Target, a nucleoid-associated protein from Bacteroidota: MFGNLMGKLQEVQQKAEEAKALLAAGRFEGKSADGRVLAIVDGNSRLIDIIIDPSCLSGNADDIQSLVKEAVVGAQQEASAAQAETMKNAAKSFLPGFPG

Starting nanobody (VHH): QVQLQESGGGLVQAGGSLRLSCAGSGRTDSIFIMAWFRQAPGKEREFVSSIQRSGSREVYRDSVKGRFTIARDNAANAVYLQMNSLKPEDTAVYYCAAHDLAVFFTYWGQGTQVTVSS

A model of the two together, with the target as the first chain:
Amino acid sequence: MFGNLMGKLQEVQQKAEEAKALLAAGRFEGKSADGRVLAIVDGNSRLIDIIIDPSCLSGNADDIQSLVKEAVVGAQQEASAAQAETMKNAAKSFLPGFPG
Amino acid sequence: QVQLQESGGGLVQAGGSLRLSCAGSGRTDSIFIMAWFRQAPGKEREFVSSIQRSGSREVYRDSVKGRFTIARDNAANAVYLQMNSLKPEDTAVYYCAAHDLAVFFTYWGQGTQVTVSS
């Protein structure tokens, strides 16, 4: 008898946890349009850091909130774009000459 | 279907340098992140450094920042770890890892021993 299904499922689960851990080592940045707020997310799109230029602190809360949101969304978009680019290049390897 | 092979480990005196290499073979086009991990006897495996396929974003554990440098050569399917100013606490087996997005899978090398004597 070859290996059981439970052993194979546990192996897949362990490999998934390893992949999540490695993705957590990735770093992707986004900036507000004026460059005063920087956000950093990991490869699982989890927020790692927000860096706010002190000049933002003279503004009102709505302005700061808008800049932070812009930076965070940008960082998450950068992570997604990097993953999509990797998959696009991998797809070219499987389907050479595929009309685009 | 990715195979990883580390090299460049060895014995070095504290303050010395080593350059680790990790050569990848097989289908590497869907590899998203490559990284170095290390494991000292009796300790959990810990993250050391990573580099993304885009090539410019390098990440380091705090204890190696400024001493270790990671670089990736996509054409050679390789990643390197330059380790300067080595300390006895850097003694460990160093593993290369690669995450493949197409199959959502992490490949590991066999490891290379780094020993830093005081």
């Amino acid at each position: 008898m070859f290996g059981n299904l439970m052993g194979k499922l546990q192996e897949v689960q362990q490999k998934a946890e390893e992949a999540k851990a490695l993705l957590a080592a990735g770093r992707f940045e986004g900036k507000s349009a004026d460059g005063r707020v920087l956000a950093i997310v990991d490869g699982n799109s989890r927020l790692i850091d927000i860096i706010i230029d002190p000049s933002c602190l003279s503004g009102n809360a709505d302005d700061i909130q808008s800049l932070v949101k812009e930076a965070v969304v940008g960082a998450q978009q950068e992570a997604s774009a990097a993953q999509a680019e990797t998959m696009k290049n991998a797809a070219k390897s499987f389907l050479p000459g595929f009309p685009g | 279907q990715v195979q990883l092979q580390e090299s460049g480990g060895g014995l070095v005196q504290a303050g010395g340098s080593l350059r680790l290499s990790c050569a990848g073979s097989g289908r590497t086009d869907s590899i998203f992140i490559m990284a170095w991990f290390r494991q000292a006897p009796g300790k959990e495996r810990e993250f050391v450094s990573s580099i993304q396929r885009s090539g410019s974003r390098e990440v380091y554990r705090d204890s190696v920042k400024g001493r270790f440098t990671i670089a990736r050569d996509n054409a050679a399917n390789a990643v390197y770890l330059q380790m300067n100013s080595l300390k006895p606490e850097d003694t460990a087996v160093y593993y290369c890892a690669a995450h493949d997005l197409a199959v959502f899978f992490t490949y590991w090398g066999q490891g290379t021993q780094v020993t830093v004597s005081s």

The site in question spanned two helical stretches of the target, Lys15 to Ala25 and Glu78 to Phe94, along with loop residues Gly26 and Arg27 and strand residues Phe28 and Glu29. Numbering runs sequentially along each chain and follows no antibody scheme. Every structure and binding outcome here was predicted, and none was measured.

R27Y, in the nanobody's CDR1, ranked worse than the starting sequence, which served as the baseline. Neither version could be placed on the target with confidence, so there were no contacts to explain the difference.

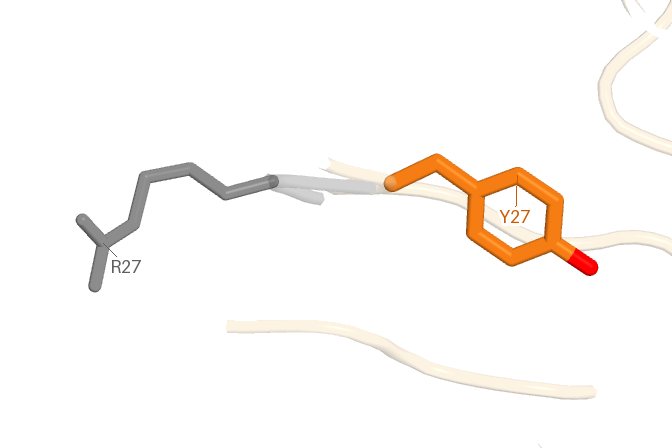
R27Y with the old binder overlaid on the new pose, old side chain gray and new one orange; target residues, blue when shown, are too distant to appear. Throughout, dashed lines are the polar contacts of just the one model drawn; the text goes by what most predictions agree on, which may be fewer bonds.

Swapping in an acid in CDR2, Q52D, reduced predicted binding. The nanobody's position remained uncertain, and the new charge could not be tied to any target residue.

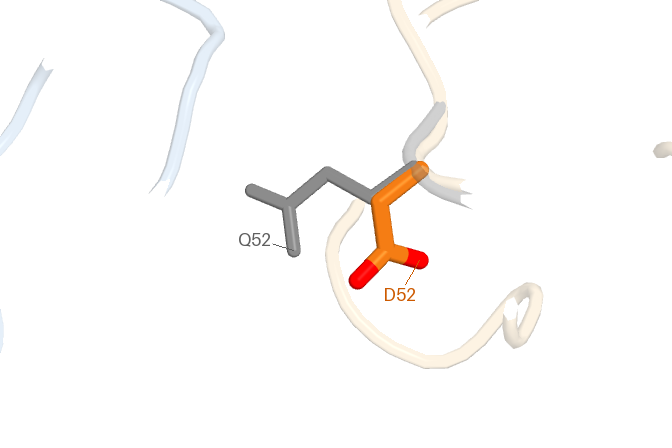
Q52D, with the old binder overlaid on the new pose and no target residue in range.

The A98P design, altered at the base of CDR3, was inferior by the score. Proline restricts the backbone, but without a reliable complex there was no telling whether that mattered.

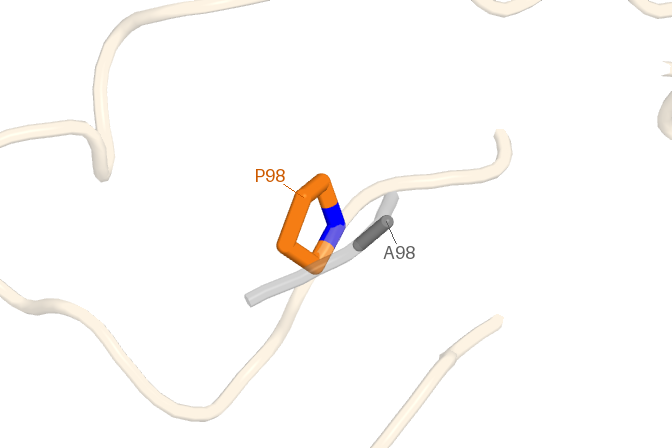
A98P, with the old binder superposed on the new pose and no target residue nearby.

Back in CDR1, R27L ranked worse. Like tyrosine, leucine in place of the binder's Arg27 left the binding mode unresolved.

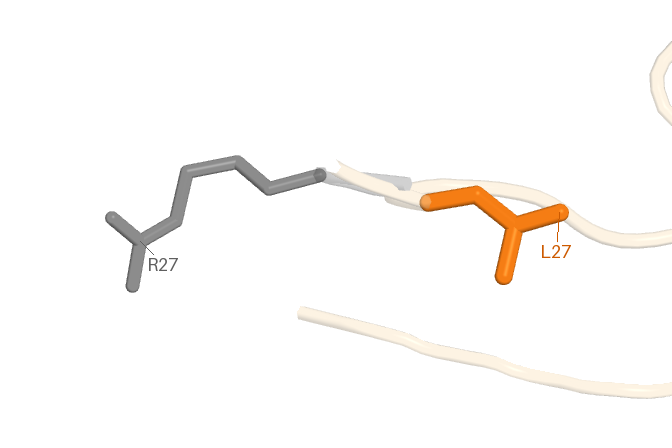
R27L, with the old binder fitted to the new pose and the target too distant to draw.

Pairing that swap with another in CDR1, as R27L+I33D, reduced predicted binding relative to the start. No trustworthy pose emerged, and since R27L had already lost on its own, the drop could not be pinned on Asp33.

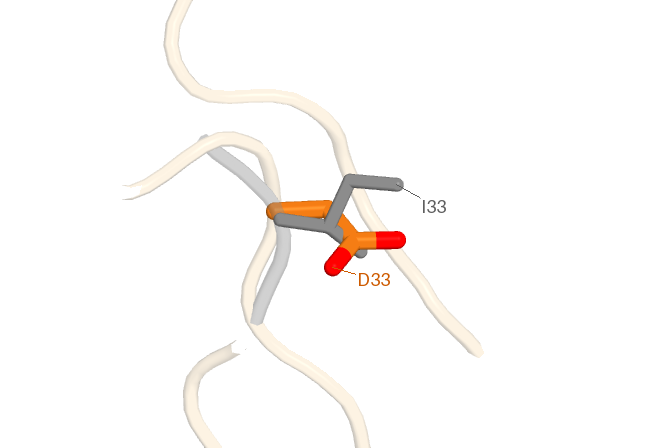
The I33D swap, with the old binder overlaid on the new pose and no target residue close by.

S50Q, in CDR2, was predicted to destabilize the complex. The placement was again too doubtful to show what the longer polar side chain did.

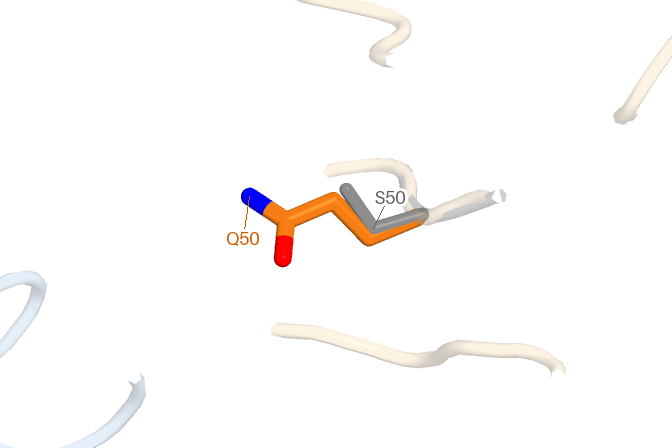
S50Q, with the old binder superposed on the new pose and no target residue in range.

F32D, which traded a CDR1 aromatic ring for a small acid, ranked worse. It offered no dependable contacts to interpret, and the starting sequence remained the baseline.

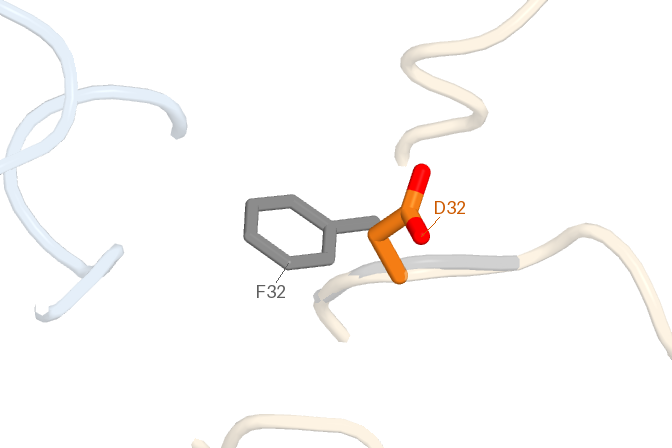
F32D, with the old binder fitted to the new pose and no target residue near enough to show.

With H99L, in CDR3, predicted binding was greatly improved. The His99 nanobody had lacked a credible pose, whereas Leu99 settled against the target's Ala19, Leu22 and Leu23. Residues spaced three or four apart share a helix face, so these formed one hydrophobic patch. Leucine probably suited it because it could cover that surface without burying polar ring nitrogens, as histidine would have to. This design became the baseline.

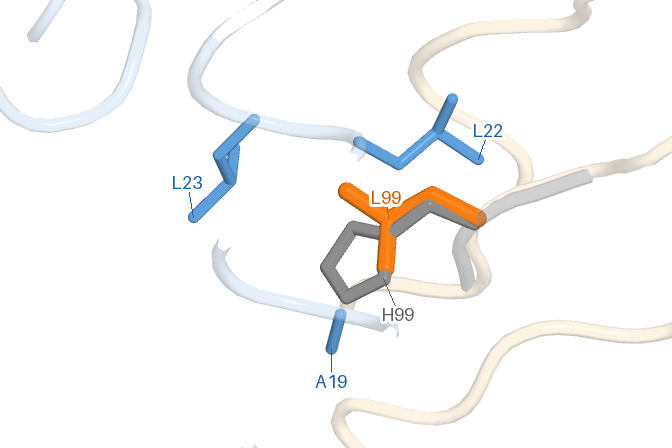
H99L beside target residues Ala19, Leu22 and Leu23.

On that background, F32R ranked far worse. The binder's Phe32 had nestled among the target's Leu23, Phe28, Ala82, Gln83 and Thr86, touching both helices and the strand at once. With arginine there, the pose was no longer reliable. The likely cause was a charge placed in a largely nonpolar pocket, together with the loss of the ring.

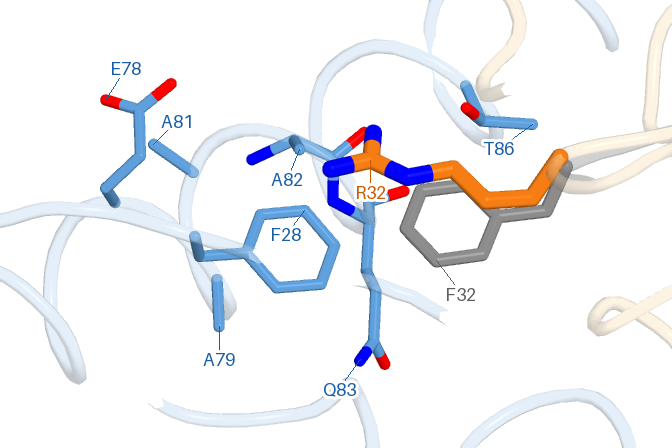
F32R overlaid on the earlier design's pose, with target residues including Phe28, Glu78, Ala82, Gln83 and Thr86.

The CDR1 double swap D29K+F32Y sharply reduced predicted binding. The binder's Asp29 had rested against the target's Ala90 and Ser93, hydrogen bonding to the serine, while Phe32 occupied its pocket. The variant had no convincing placement. Reversing the charge may have broken the hydrogen bond, or the pocket may have had no place for a hydroxyl, but this design could not separate the two.

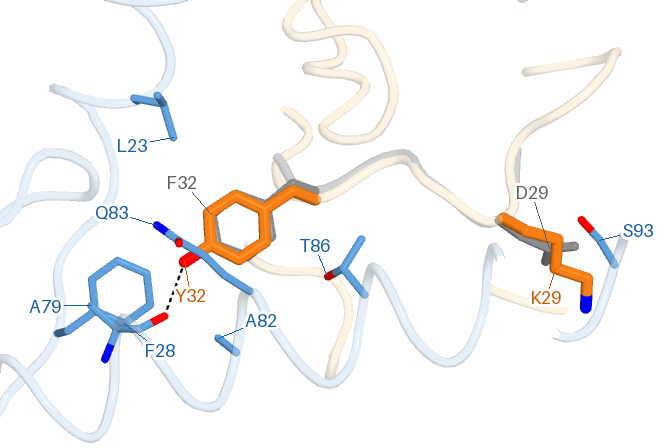
D29K+F32Y with target residues including Leu23, Phe28, Ala82, Gln83, Thr86 and Ser93.

R57Y, in CDR2, was far inferior by the score. The binder's Arg57 had lain against the target's Arg27 and formed a salt bridge with Glu78. Tyrosine kept the Arg27 contact and added packing and a hydrogen bond with the target's Glu29, but could not supply the salt bridge. Elsewhere, binder Gln52 gained packing against target Arg27. Meanwhile, the binder's Asp29 and Ala102 lost touch with the target's Ala90 and Met87, respectively, and its Ser50 lost a hydrogen bond to the target backbone at Ala25. The new contacts apparently did not repay the missing charge pair and these wider losses.

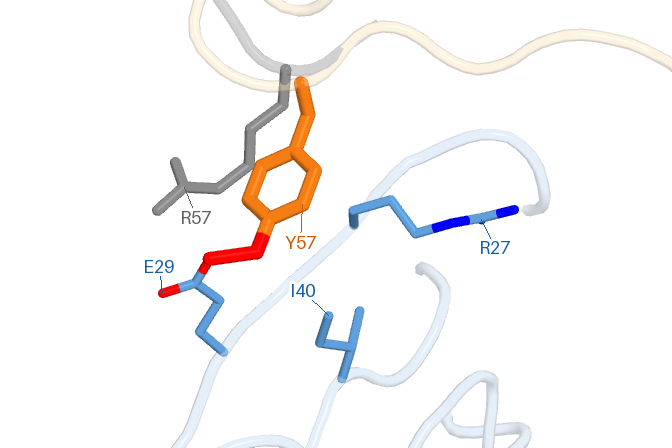
R57Y near target Arg27, Glu29 and Ile40, with the old binder overlaid on the new pose.

L99A was predicted to destabilize the complex severely. Where Leu99 had covered the target's Ala19, Leu22 and Leu23, alanine left the nanobody without a well-defined pose. Taken with the histidine result, this suggested that the position needed both nonpolar character and enough length to reach the helix.

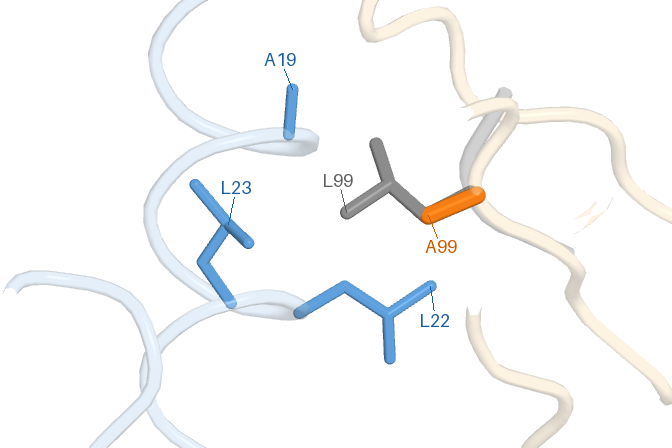
L99A placed on the earlier design's pose, facing target Ala19, Leu22 and Leu23.

S30G+L101I, spanning CDR1 and CDR3, improved predicted binding. Binder residue 30 only grazed the target's Thr86 and Ala90, whether serine or glycine. Leu101 had contacted the target's Gln83 and Thr86, and Ile101 kept both while also reaching Leu23 and Met87, although the binder's Ala102 lost its own contact with Met87. Isoleucine's different branching may have fitted better between the helices, but glycine could also have eased the CDR1 backbone, and neither swap was tested alone. Both joined H99L in the baseline.

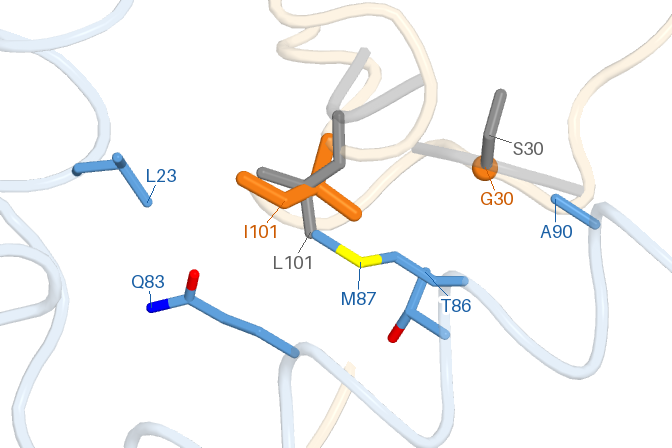
S30G+L101I with target Leu23, Gln83, Thr86, Met87 and Ala90.

Repeated on the updated baseline, F32R ranked far worse. Phe32 had still been seated among the target's Leu23, Phe28, Ala82, Gln83 and Thr86, and confidence in the pose again vanished with arginine. The swaps at 30 and 101 had evidently not made a charge tolerable here.

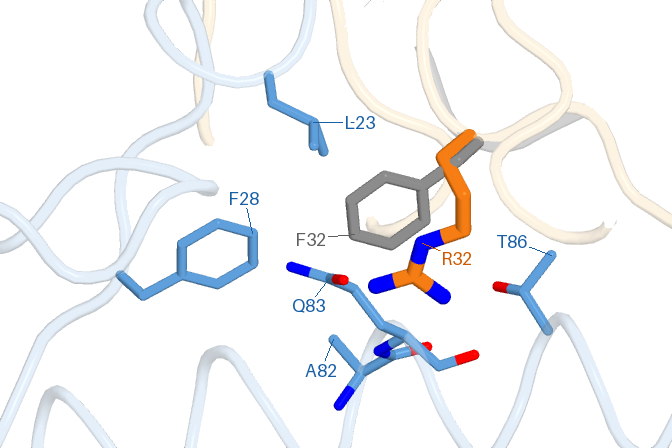
F32R superposed on the earlier design's pose, among target Leu23, Phe28, Ala82, Gln83 and Thr86.

Predicted binding with Q52W was greatly reduced. The binder's Gln52 had fitted against the target's Gly26 and Phe28 and hydrogen bonded to the backbone of Arg27, while the tryptophan design could not be positioned reliably. A bulky indole probably crowded this loop and could not reproduce the amide's bond. The smaller aspartate had also lost, albeit before there was a clear pose, so size was perhaps only part of the explanation.

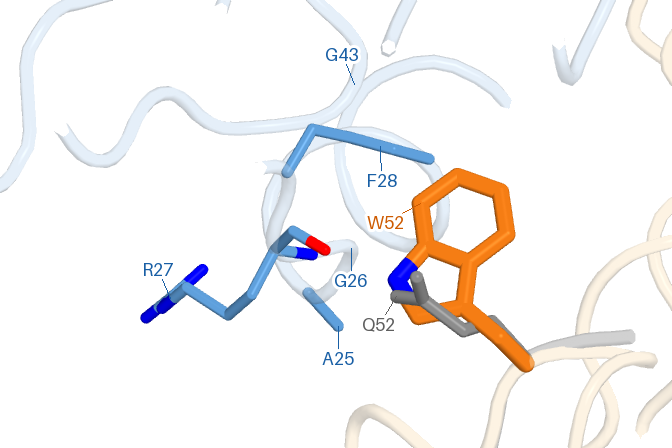
Q52W on the earlier design's pose, with target Ala25, Gly26, Arg27, Phe28 and Gly43.

G55P, also in CDR2, was superior by the score. Gly55 had made no consistent contact, whereas the proline ring leaned on the target's Phe28 and Glu78. The salt bridge from binder Arg57 to Glu78, seen earlier in the H99L design, was also regained. Proline may have helped both by adding nonpolar surface and by stiffening the loop in a useful shape. The swap was carried forward.

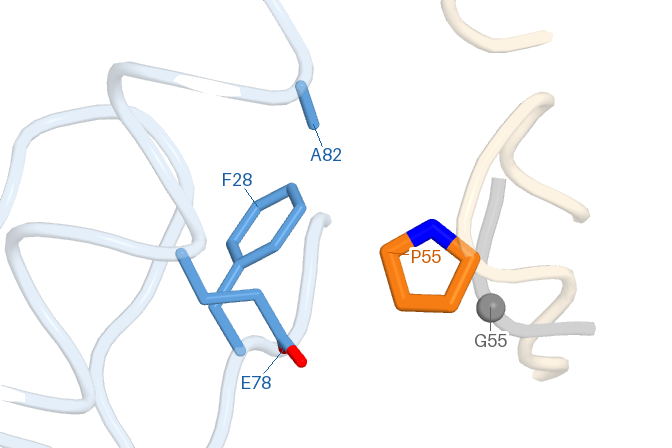
G55P beside target Phe28, Glu78 and Ala82.

F32T ranked worse than that baseline. Of the target residues Phe32 had touched, threonine kept only Thr86, giving up Leu23, Phe28, Ala82 and Gln83. The binder's Ile33 shifted its contact from target Leu23 to Ala25, and its Ile101 lost Leu23 too. Threonine seemed too small to fill the pocket or to support the packing around it, and Phe32 stayed.

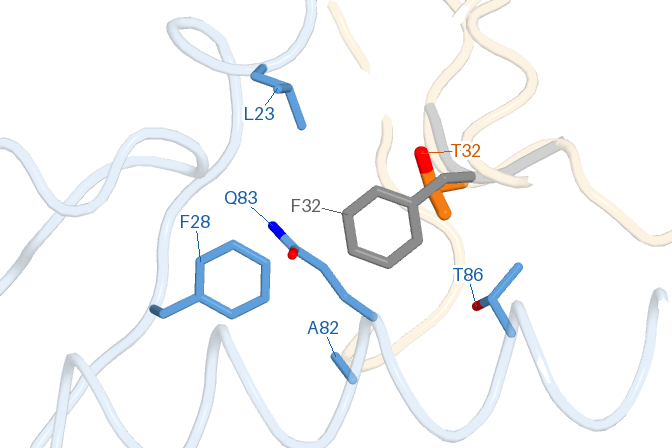
F32T with target Leu23, Phe28, Ala82, Gln83 and Thr86.

The best design overall was S30G+G55P+H99L+L101I: QVQLQESGGGLVQAGGSLRLSCAGSGRTDGIFIMAWFRQAPGKEREFVSSIQRSPSREVYRDSVKGRFTIARDNAANAVYLQMNSLKPEDTAVYYCAALDIAVFFTYWGQGTQVTVSS

It ranked far better than the start and had a confidently predicted interface.

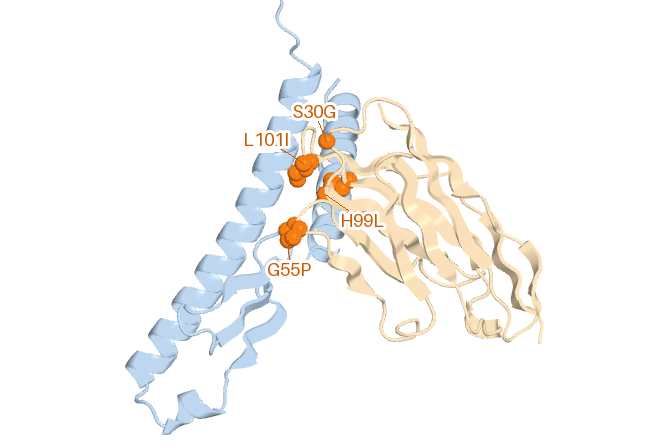
The whole final complex, with the target pale blue, the binder pale orange and side chains that differ from the start as orange spheres.

For this target, the predictions favored hydrophobic coverage of the helices, with polar contacts around it. The clearest preferences were for leucine at binder position 99, over the target's Ala19, Leu22 and Leu23, and phenylalanine at 32, between the helices and Phe28. Ile101, favored in combination with Gly30, bridged both helices. The binder's Ile33, Phe37, Phe104 and Thr106 added packing around the target's Leu22 and Leu23, though their individual contributions were not isolated.

In CDR2, the models preferred glutamine at 52 to bond with the target's loop backbone, proline at 55 against its Phe28, and arginine at 57, which ended up paired with both target Glu29 and Glu78. In CDR1, Asp29 supplied a hydrogen bond to target Ser93. The choices to avoid, by these predictions, were a charged or small residue at 32, histidine or alanine at 99, tryptophan or aspartate at 52, tyrosine in place of the positive charge at 57, and the D29K+F32Y pair.